Interviewer: How does a binder cover an exposed hydrophobic patch while also satisfying the acidic side chains beside it? That is the problem at this site on a response regulator receiver protein from Sphingobium.

The target is: MAQGADAEMGVNLAEAADVAQILIVEDEFLIRMLAADVATDQGYGVLEAGSSEEAVAILERDPNIGLVFTDIDMPGACDGLALAKFIKRSWPAIRVVITSGKVIPPDNDMPDDVVFLAKPYRPQELAHIFVEALG

The starting minibinder, 85 residues long, is: MEDEVIRLLRRLIEINPAYRYLLAFYLDDPEDFERRFLRVAEGQREKMKLMDPKEDKRKYEHDKKVSDILEKIAEIIREERRRRQ

The two are predicted to dock like this:
């Protein structure tokens, strides 16, 4: 059964009924919860991962993720940037935002079409990026 | 002179410097911090209920130390809100 859209089947129903999902990837629970709170406050669905491995597992099983927000300072720091590159290759339509409080990635090591947000960031800046990316 | 919330946030930073973000946030917009912080502290409390101390004792004790400080901050915030009613 279409999810309430009877005559216009297939056009709109899953997408009209679904909120866009944001995957937050951050190993520090408290910081991850703050980013999730911002996303929820804007009306988006939220999925959370504490590692690159967990993030990939979620991406493989959940097709409705529109944006991944990932910390590249996680243990195995290259894993976070590697995750961003992998996402852009594997799911090109997914928007990727990376964040770091330590070292800004060199320009030549940044994947195309990836947004960088330096820590500490204001919740309003993050909210703005979410809305710009997902509408 | 020093705000008790600031003092407790500094204790968090001693545990993990990444928590400097929380102090910066509080100083920038204390009202928005207070609103979001109560939700985040509740989330940490719920996480602690689901943790098995036998699985990783060191991580549990670390997370409990953080959680205890968050609860003290949340208590201050709740008292401040009661006073402002």
């Amino acid at each position: 059964m279409a999810q309430g859209a009877d005559a216009e089947m297939g056009v709109n129903l899953a997408e009209a009924a679904d909120v866009a999902q944001i995957l937050i990837v951050e190993d520090e629970f408290l910081i991850r919860m703050l980013a999730a709170d911002v996303a929820t406050d804007q009306g988006y669905g939220v999925l959370e991962a504490g590692s690159s491995e967990e993030a990939v597992a979620i991406l493989e099983r959940d097709p409705n993720i529109g944006l991944v927000f990932t910390d590249i300072d996680m243990p195995g720091a290259c894993d976070g940037l590697a995750l961003a590159k992998f996402i852009k290759r594997s799911w090109p339509a997914i928007r990727v935002v990376i964040t770091s409080g330590k070292v800004i990635p060199p320009d030549n090591d940044m994947p195309d079409d990836v947004v960088f947000l330096a820590k500490p960031y204001r919740p309003q800046e993050l909210a703005h990026i979410f809305v710009e990316a997902l509408g | 002179m020093e705000d008790e919330v600031i003092r407790l946030l500094r204790r968090l930073i001693e545990i993990n410097p990444a928590y400097r973000y929380l102090l910066a946030f509080y100083l920038d917009d204390p009202e928005d911090f207070e609103r979001r912080f109560l939700r985040v502290a509740e989330g940490q409390r719920e996480k602690m209920k689901l943790m098995d101390p036998k699985e990783d004792k060191r991580k549990y004790e670390h997370d409990k130390k953080v959680s205890d400080i968050l609860e003290k901050i949340a208590e201050i915030i709740r008292e401040e809100r009661r006073r402002r009613q």

Designer: It needs nonpolar groups that fit the patch, and polar partners for any charges it shields from water. Every structure and outcome here comes from a prediction model, with no binding measured. Each mutant is compared with the template, the best design so far.

Interviewer: What does R to H at position 36, in the binder's third helix, do?

Designer: It is predicted to diminish binding. R36 lies against target D37 and V38 and forms salt bridges with D37 and D41. Histidine is shorter and mostly neutral, so it probably loses those bridges, though the mutant cannot be placed reliably.

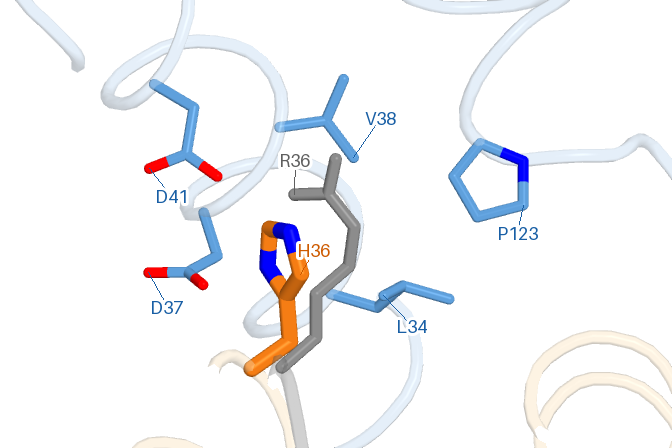
R to H at position 36, old side chain gray and new orange, with target residues including D37 and D41 in blue. The close-ups each come from a single predicted structure, whose polar contacts are dashed; the text follows the consensus of the predictions, so the two can differ.

Interviewer: And R to W at position 36?

Designer: Predicted affinity falls. The binding arrangement is again uncertain, but tryptophan offers bulk without a charge to pair with the two aspartates.

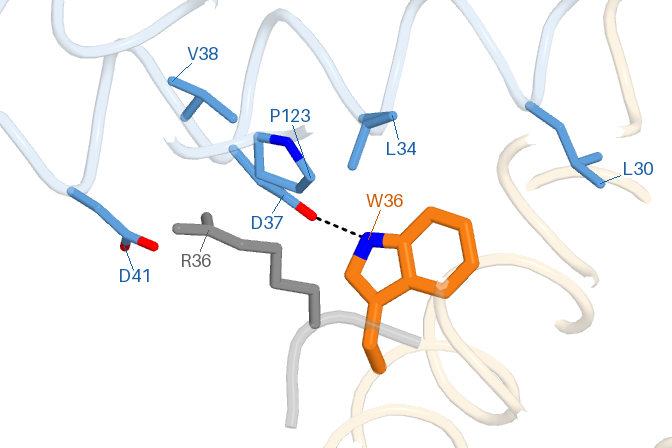
R to W at position 36, with target L34, D37, V38 and D41.

Interviewer: Further along that helix, what about K to M at position 47?

Designer: Predicted affinity is about the same, so the template keeps lysine. Both side chains rest on target F29, suggesting that this contact uses lysine's carbon chain more than its charge.

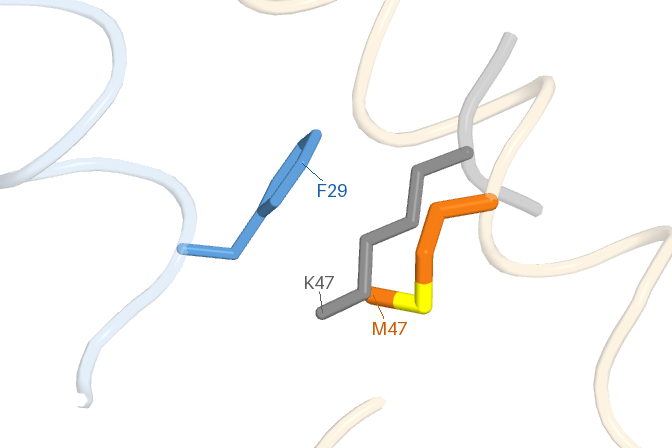
K to M at position 47, beside target F29.

Interviewer: What happens with L to D at position 70, in the fourth helix?

Designer: Predicted binding hardly changes, and leucine stays. Its packing against target L30 gives way to glancing contacts. Other contacts shift, with binder F37 reaching target L30 and binder V66 reaching target F29, which may compensate.

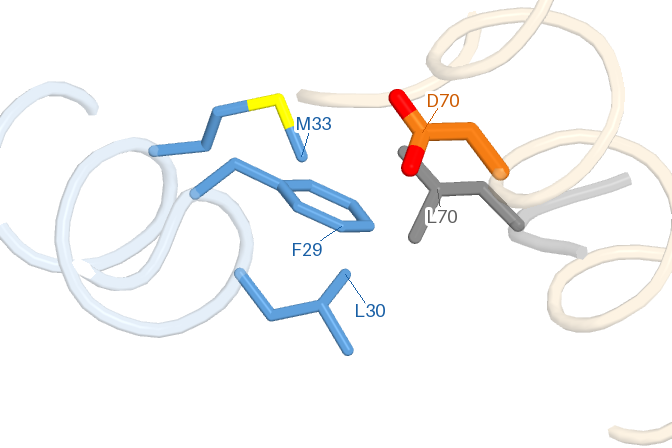
L to D at position 70, the old binder overlaid on the new pose, with target F29, L30 and M33.

Interviewer: How does D to R at position 29, in a binder loop, fare?

Designer: It is a poorer predicted binder. D29 only grazes target Q124, and the mutant has no dependable pose, so contacts do not explain the loss.

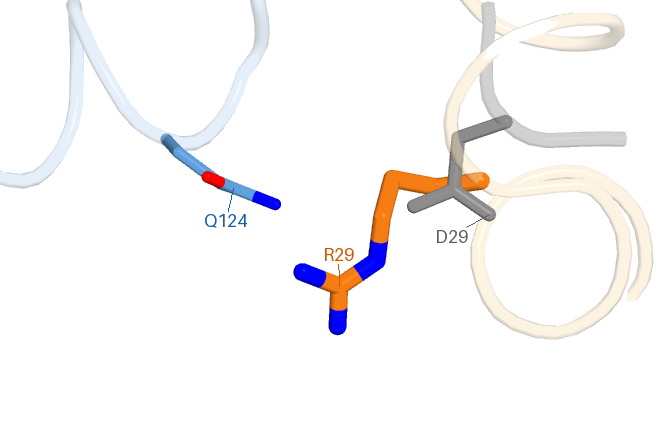
D to R at position 29, near target Q124.

Interviewer: And D to S at position 32, in the third helix?

Designer: Predicted affinity decreases. D32 makes minimal contact with target P123, and the mutant's placement is unclear. An aspartate early in a helix can stabilize it, but that explanation is conjecture here.

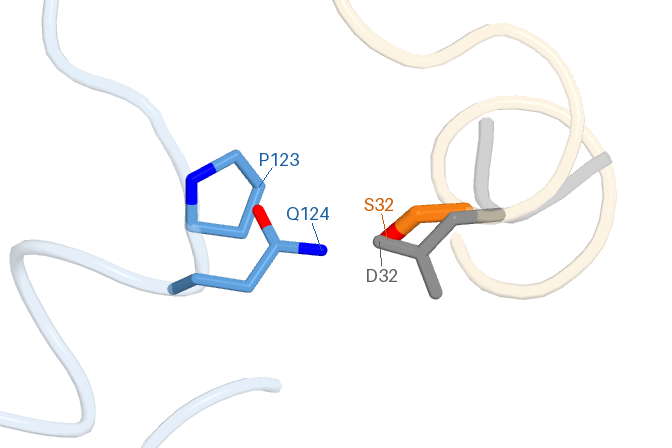
D to S at position 32, with target P123 and Q124.

Interviewer: What about G to A at position 43, in the same helix?

Designer: That is predicted to boost binding, and A43 enters the template. Glycine scarcely reaches target F29 and M33, whereas alanine packs against both. Its methyl group probably fills a small hydrophobic gap, and alanine also favors a helix more than glycine does.

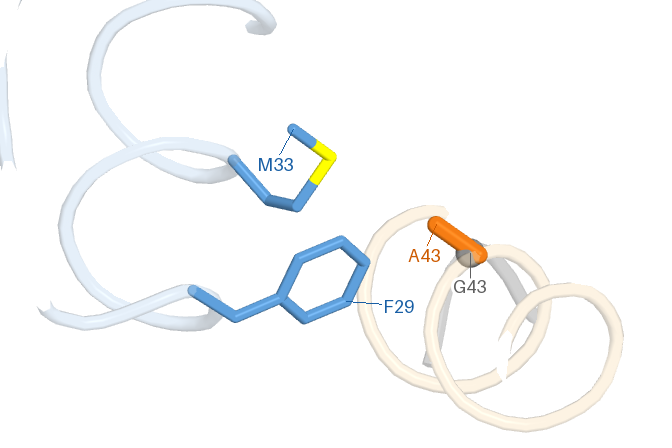
G to A at position 43, with target F29 and M33.

Interviewer: On that template, what does A to S at position 18, in the second helix, do?

Designer: Predicted affinity holds roughly steady, so alanine remains. Either residue merely brushes target I31, and the hydroxyl gains no evident partner.

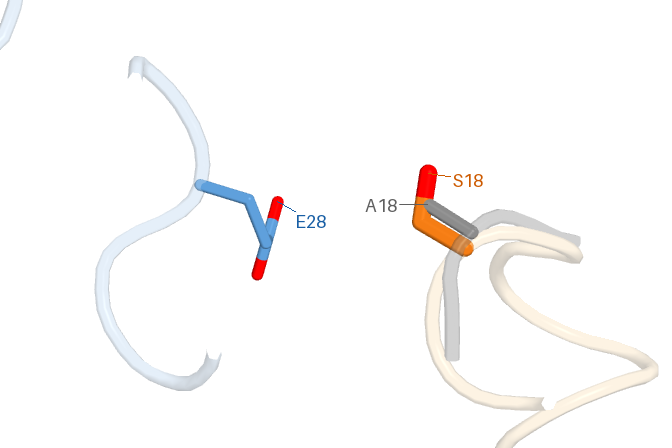
A to S at position 18, near target E28.

Interviewer: And K to Y at position 47?

Designer: This mutation is predicted to diminish binding. Tyrosine contacts target F29, as lysine and methionine do, so the contacts leave the difference unexplained. A flexible chain may fit here more easily than a rigid ring.

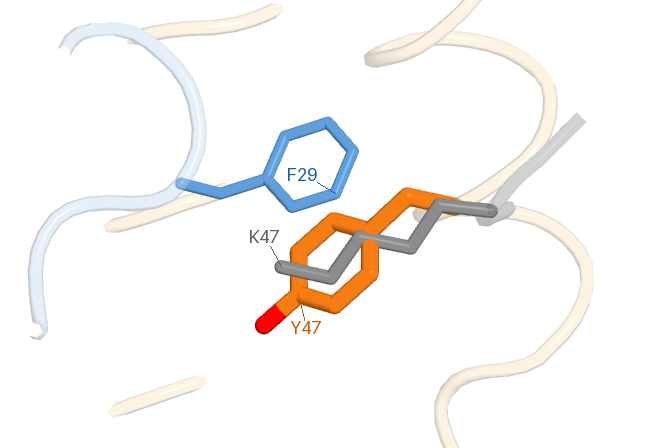
K to Y at position 47, beside target F29.

Interviewer: What comes of R to Y at position 36?

Designer: Predicted affinity falls sharply, and no trustworthy pose emerges. Tyrosine can donate a hydrogen bond, but that is presumably a poor substitute for arginine's salt bridges to target D37 and D41.

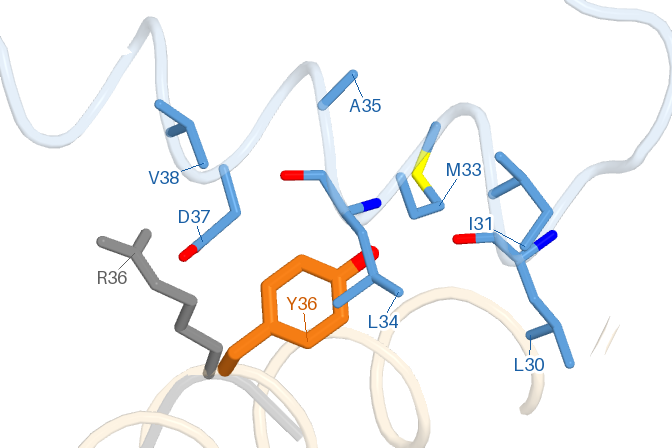
R to Y at position 36, overlaid on the earlier design's pose, with target L34, D37 and V38.

Interviewer: How about Q to S at position 44, in the third helix?

Designer: Predicted binding is essentially unchanged, and glutamine is retained. Serine gives up the packing against target F29, and binder A43 loses its contacts too. A new salt bridge from binder R39 to target D41 may offset this.

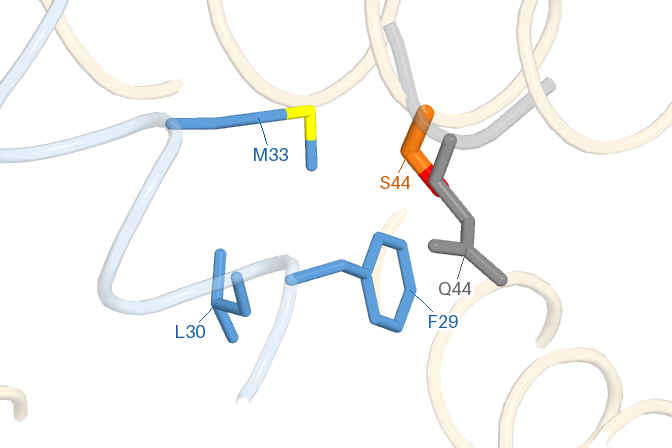
Q to S at position 44, with target F29, L30 and M33.

Interviewer: And R to T at position 36?

Designer: It is a far poorer predicted binder, with no reliable placement. Short, neutral threonine probably supplies neither the reach nor the charge that arginine brings to the target's aspartates.

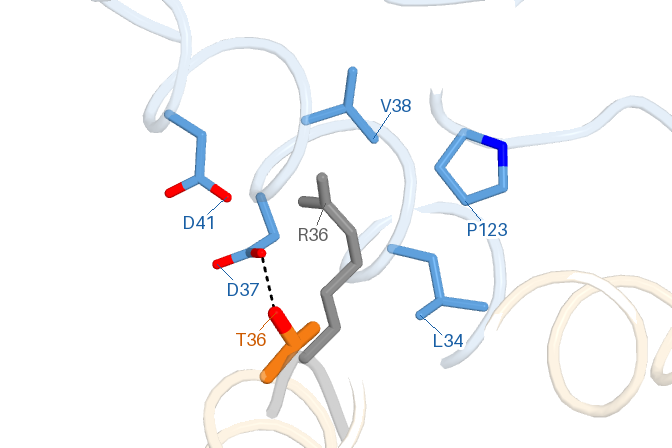
R to T at position 36, with target D37, V38 and D41.

Interviewer: What does A to W at position 18 do?

Designer: Predicted affinity decreases. Tryptophan packs against target I31 and K119, where alanine makes almost no contact. The added contact does not explain the loss, though accommodating so large a ring may carry a cost.

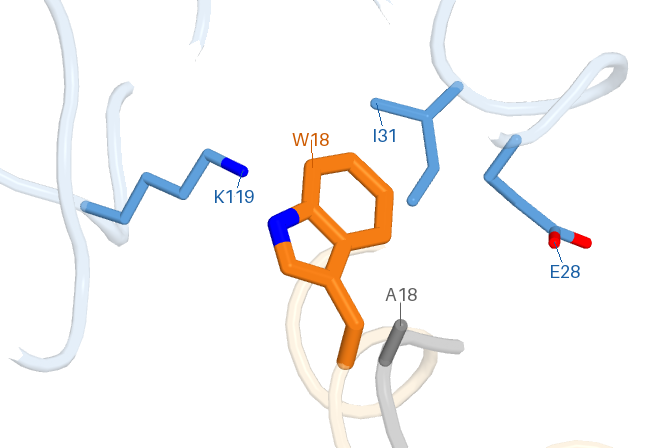
A to W at position 18, with target E28, I31 and K119.

Interviewer: Also in the second helix, what about Y to I at position 21?

Designer: Predicted affinity rises greatly, and I21 joins A43 in the template. Tyrosine lies against target I31, K119 and P120, while isoleucine sits against I31 and Y121. Binder F25 gains contact with target V38, and binder D28 hydrogen bonds to target Q124, although binder N16 loses its bond to target E28. A more compact, fully nonpolar side chain may let the helix settle better.

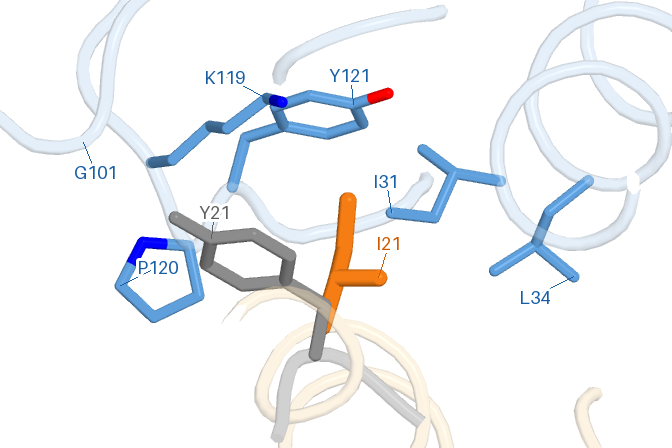
Y to I at position 21, with target I31, K119, P120 and Y121.

Interviewer: And next door, L to F at position 22?

Designer: Predicted affinity increases, so F22 is carried forward too. Both residues contact target L30 and L34, but the broader ring plausibly covers these leucines more fully. The hydrogen bond from binder N16 to target E28 returns and binder I21 reaches target L34, while binder F25 and D28 shed some contacts.

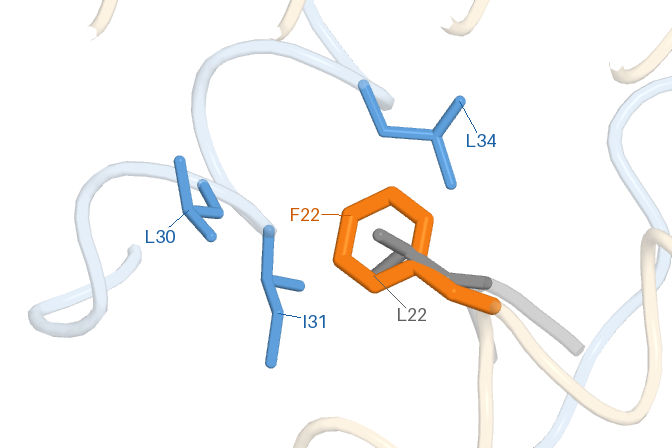
L to F at position 22, with target L30, I31 and L34.

Interviewer: What happens with R to D at position 36?

Designer: It is predicted to diminish binding severely. Both salt bridges disappear, and a negative charge now sits near target D37 and D41, probably repelling them. Binder R35 also loses its bridge to D41, and binder V40 its contact with target L34.

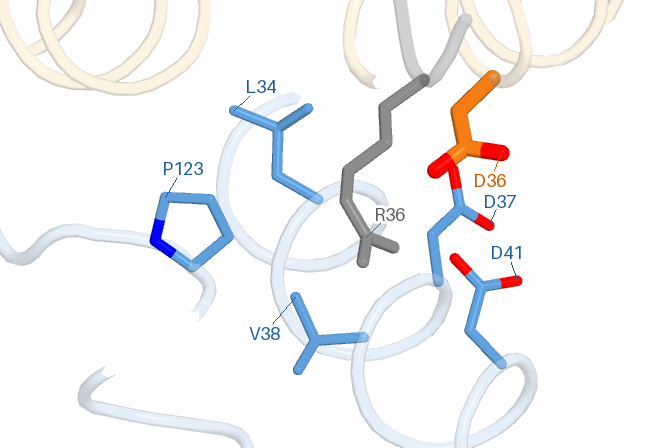
R to D at position 36, with target L34, D37 and D41.

Interviewer: How does I to V at position 21 fare?

Designer: It is a poorer predicted binder, so isoleucine stays. Valine keeps target L34 and Y121 but trades P120 for I31, and binder R36 loses contact with target P123. With tyrosine also less favored, the position appears to need a particular size and shape.

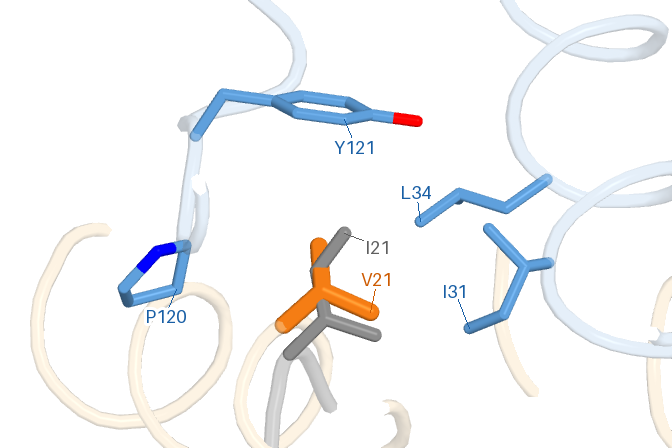
I to V at position 21, with target I31, L34, P120 and Y121.

Interviewer: And R to M at position 36?

Designer: Predicted affinity falls. Methionine still lies against target D37, but loses both salt bridges and the contacts with target L34, V38 and P123. A long, flexible chain without the charged tip seems insufficient.

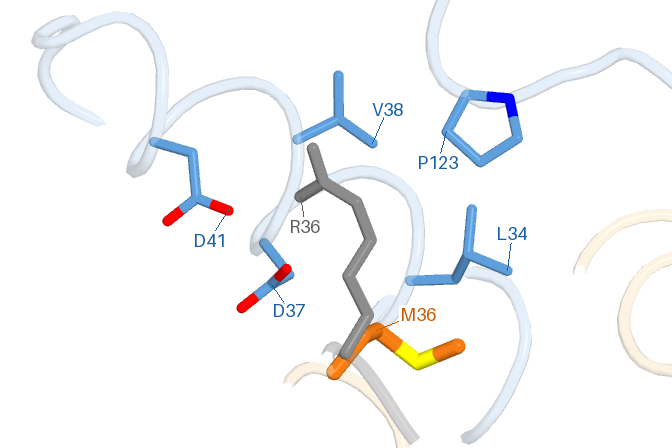
R to M at position 36, with target L34, D37, V38, D41 and P123.

Interviewer: Which design comes out best overall?

Designer: The one combining G to A at position 43, Y to I at position 21 and L to F at position 22. It is a far better predicted binder than the start, with a confidently modelled interface.

Its sequence is: MEDEVIRLLRRLIEINPAYRIFLAFYLDDPEDFERRFLRVAEAQREKMKLMDPKEDKRKYEHDKKVSDILEKIAEIIREERRRRQ

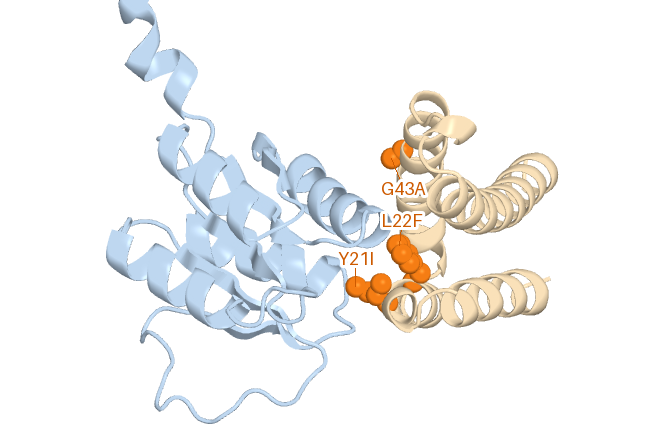
The whole final complex, target pale blue and binder pale orange, with side chains that differ from the start as orange spheres.

Interviewer: So what does this target want from a binder?

Designer: The predictions favor closely fitted nonpolar side chains over the hydrophobic patch. Binder I21 meets target L34, P120 and Y121, binder F22 covers target L30 and L34, and binder A43 fits against target F29 and M33. Binder F25 and V40 extend that surface, and binder N16 and Y19 hydrogen bond to target E28, though no mutant tests those four.

They also favor positive charge facing target D37 and D41, supplied by binder R35, R36 and R39. Arginine at position 36 outperforms every replacement tried, probably because it combines reach, packing and charge.

The binder tolerates serine at 18 or 44, methionine at 47 and aspartate at 70, without predicted gain. The predictions argue against replacing its R36, and against tryptophan at 18, tyrosine or valine at 21, arginine at 29, serine at 32 and tyrosine at 47.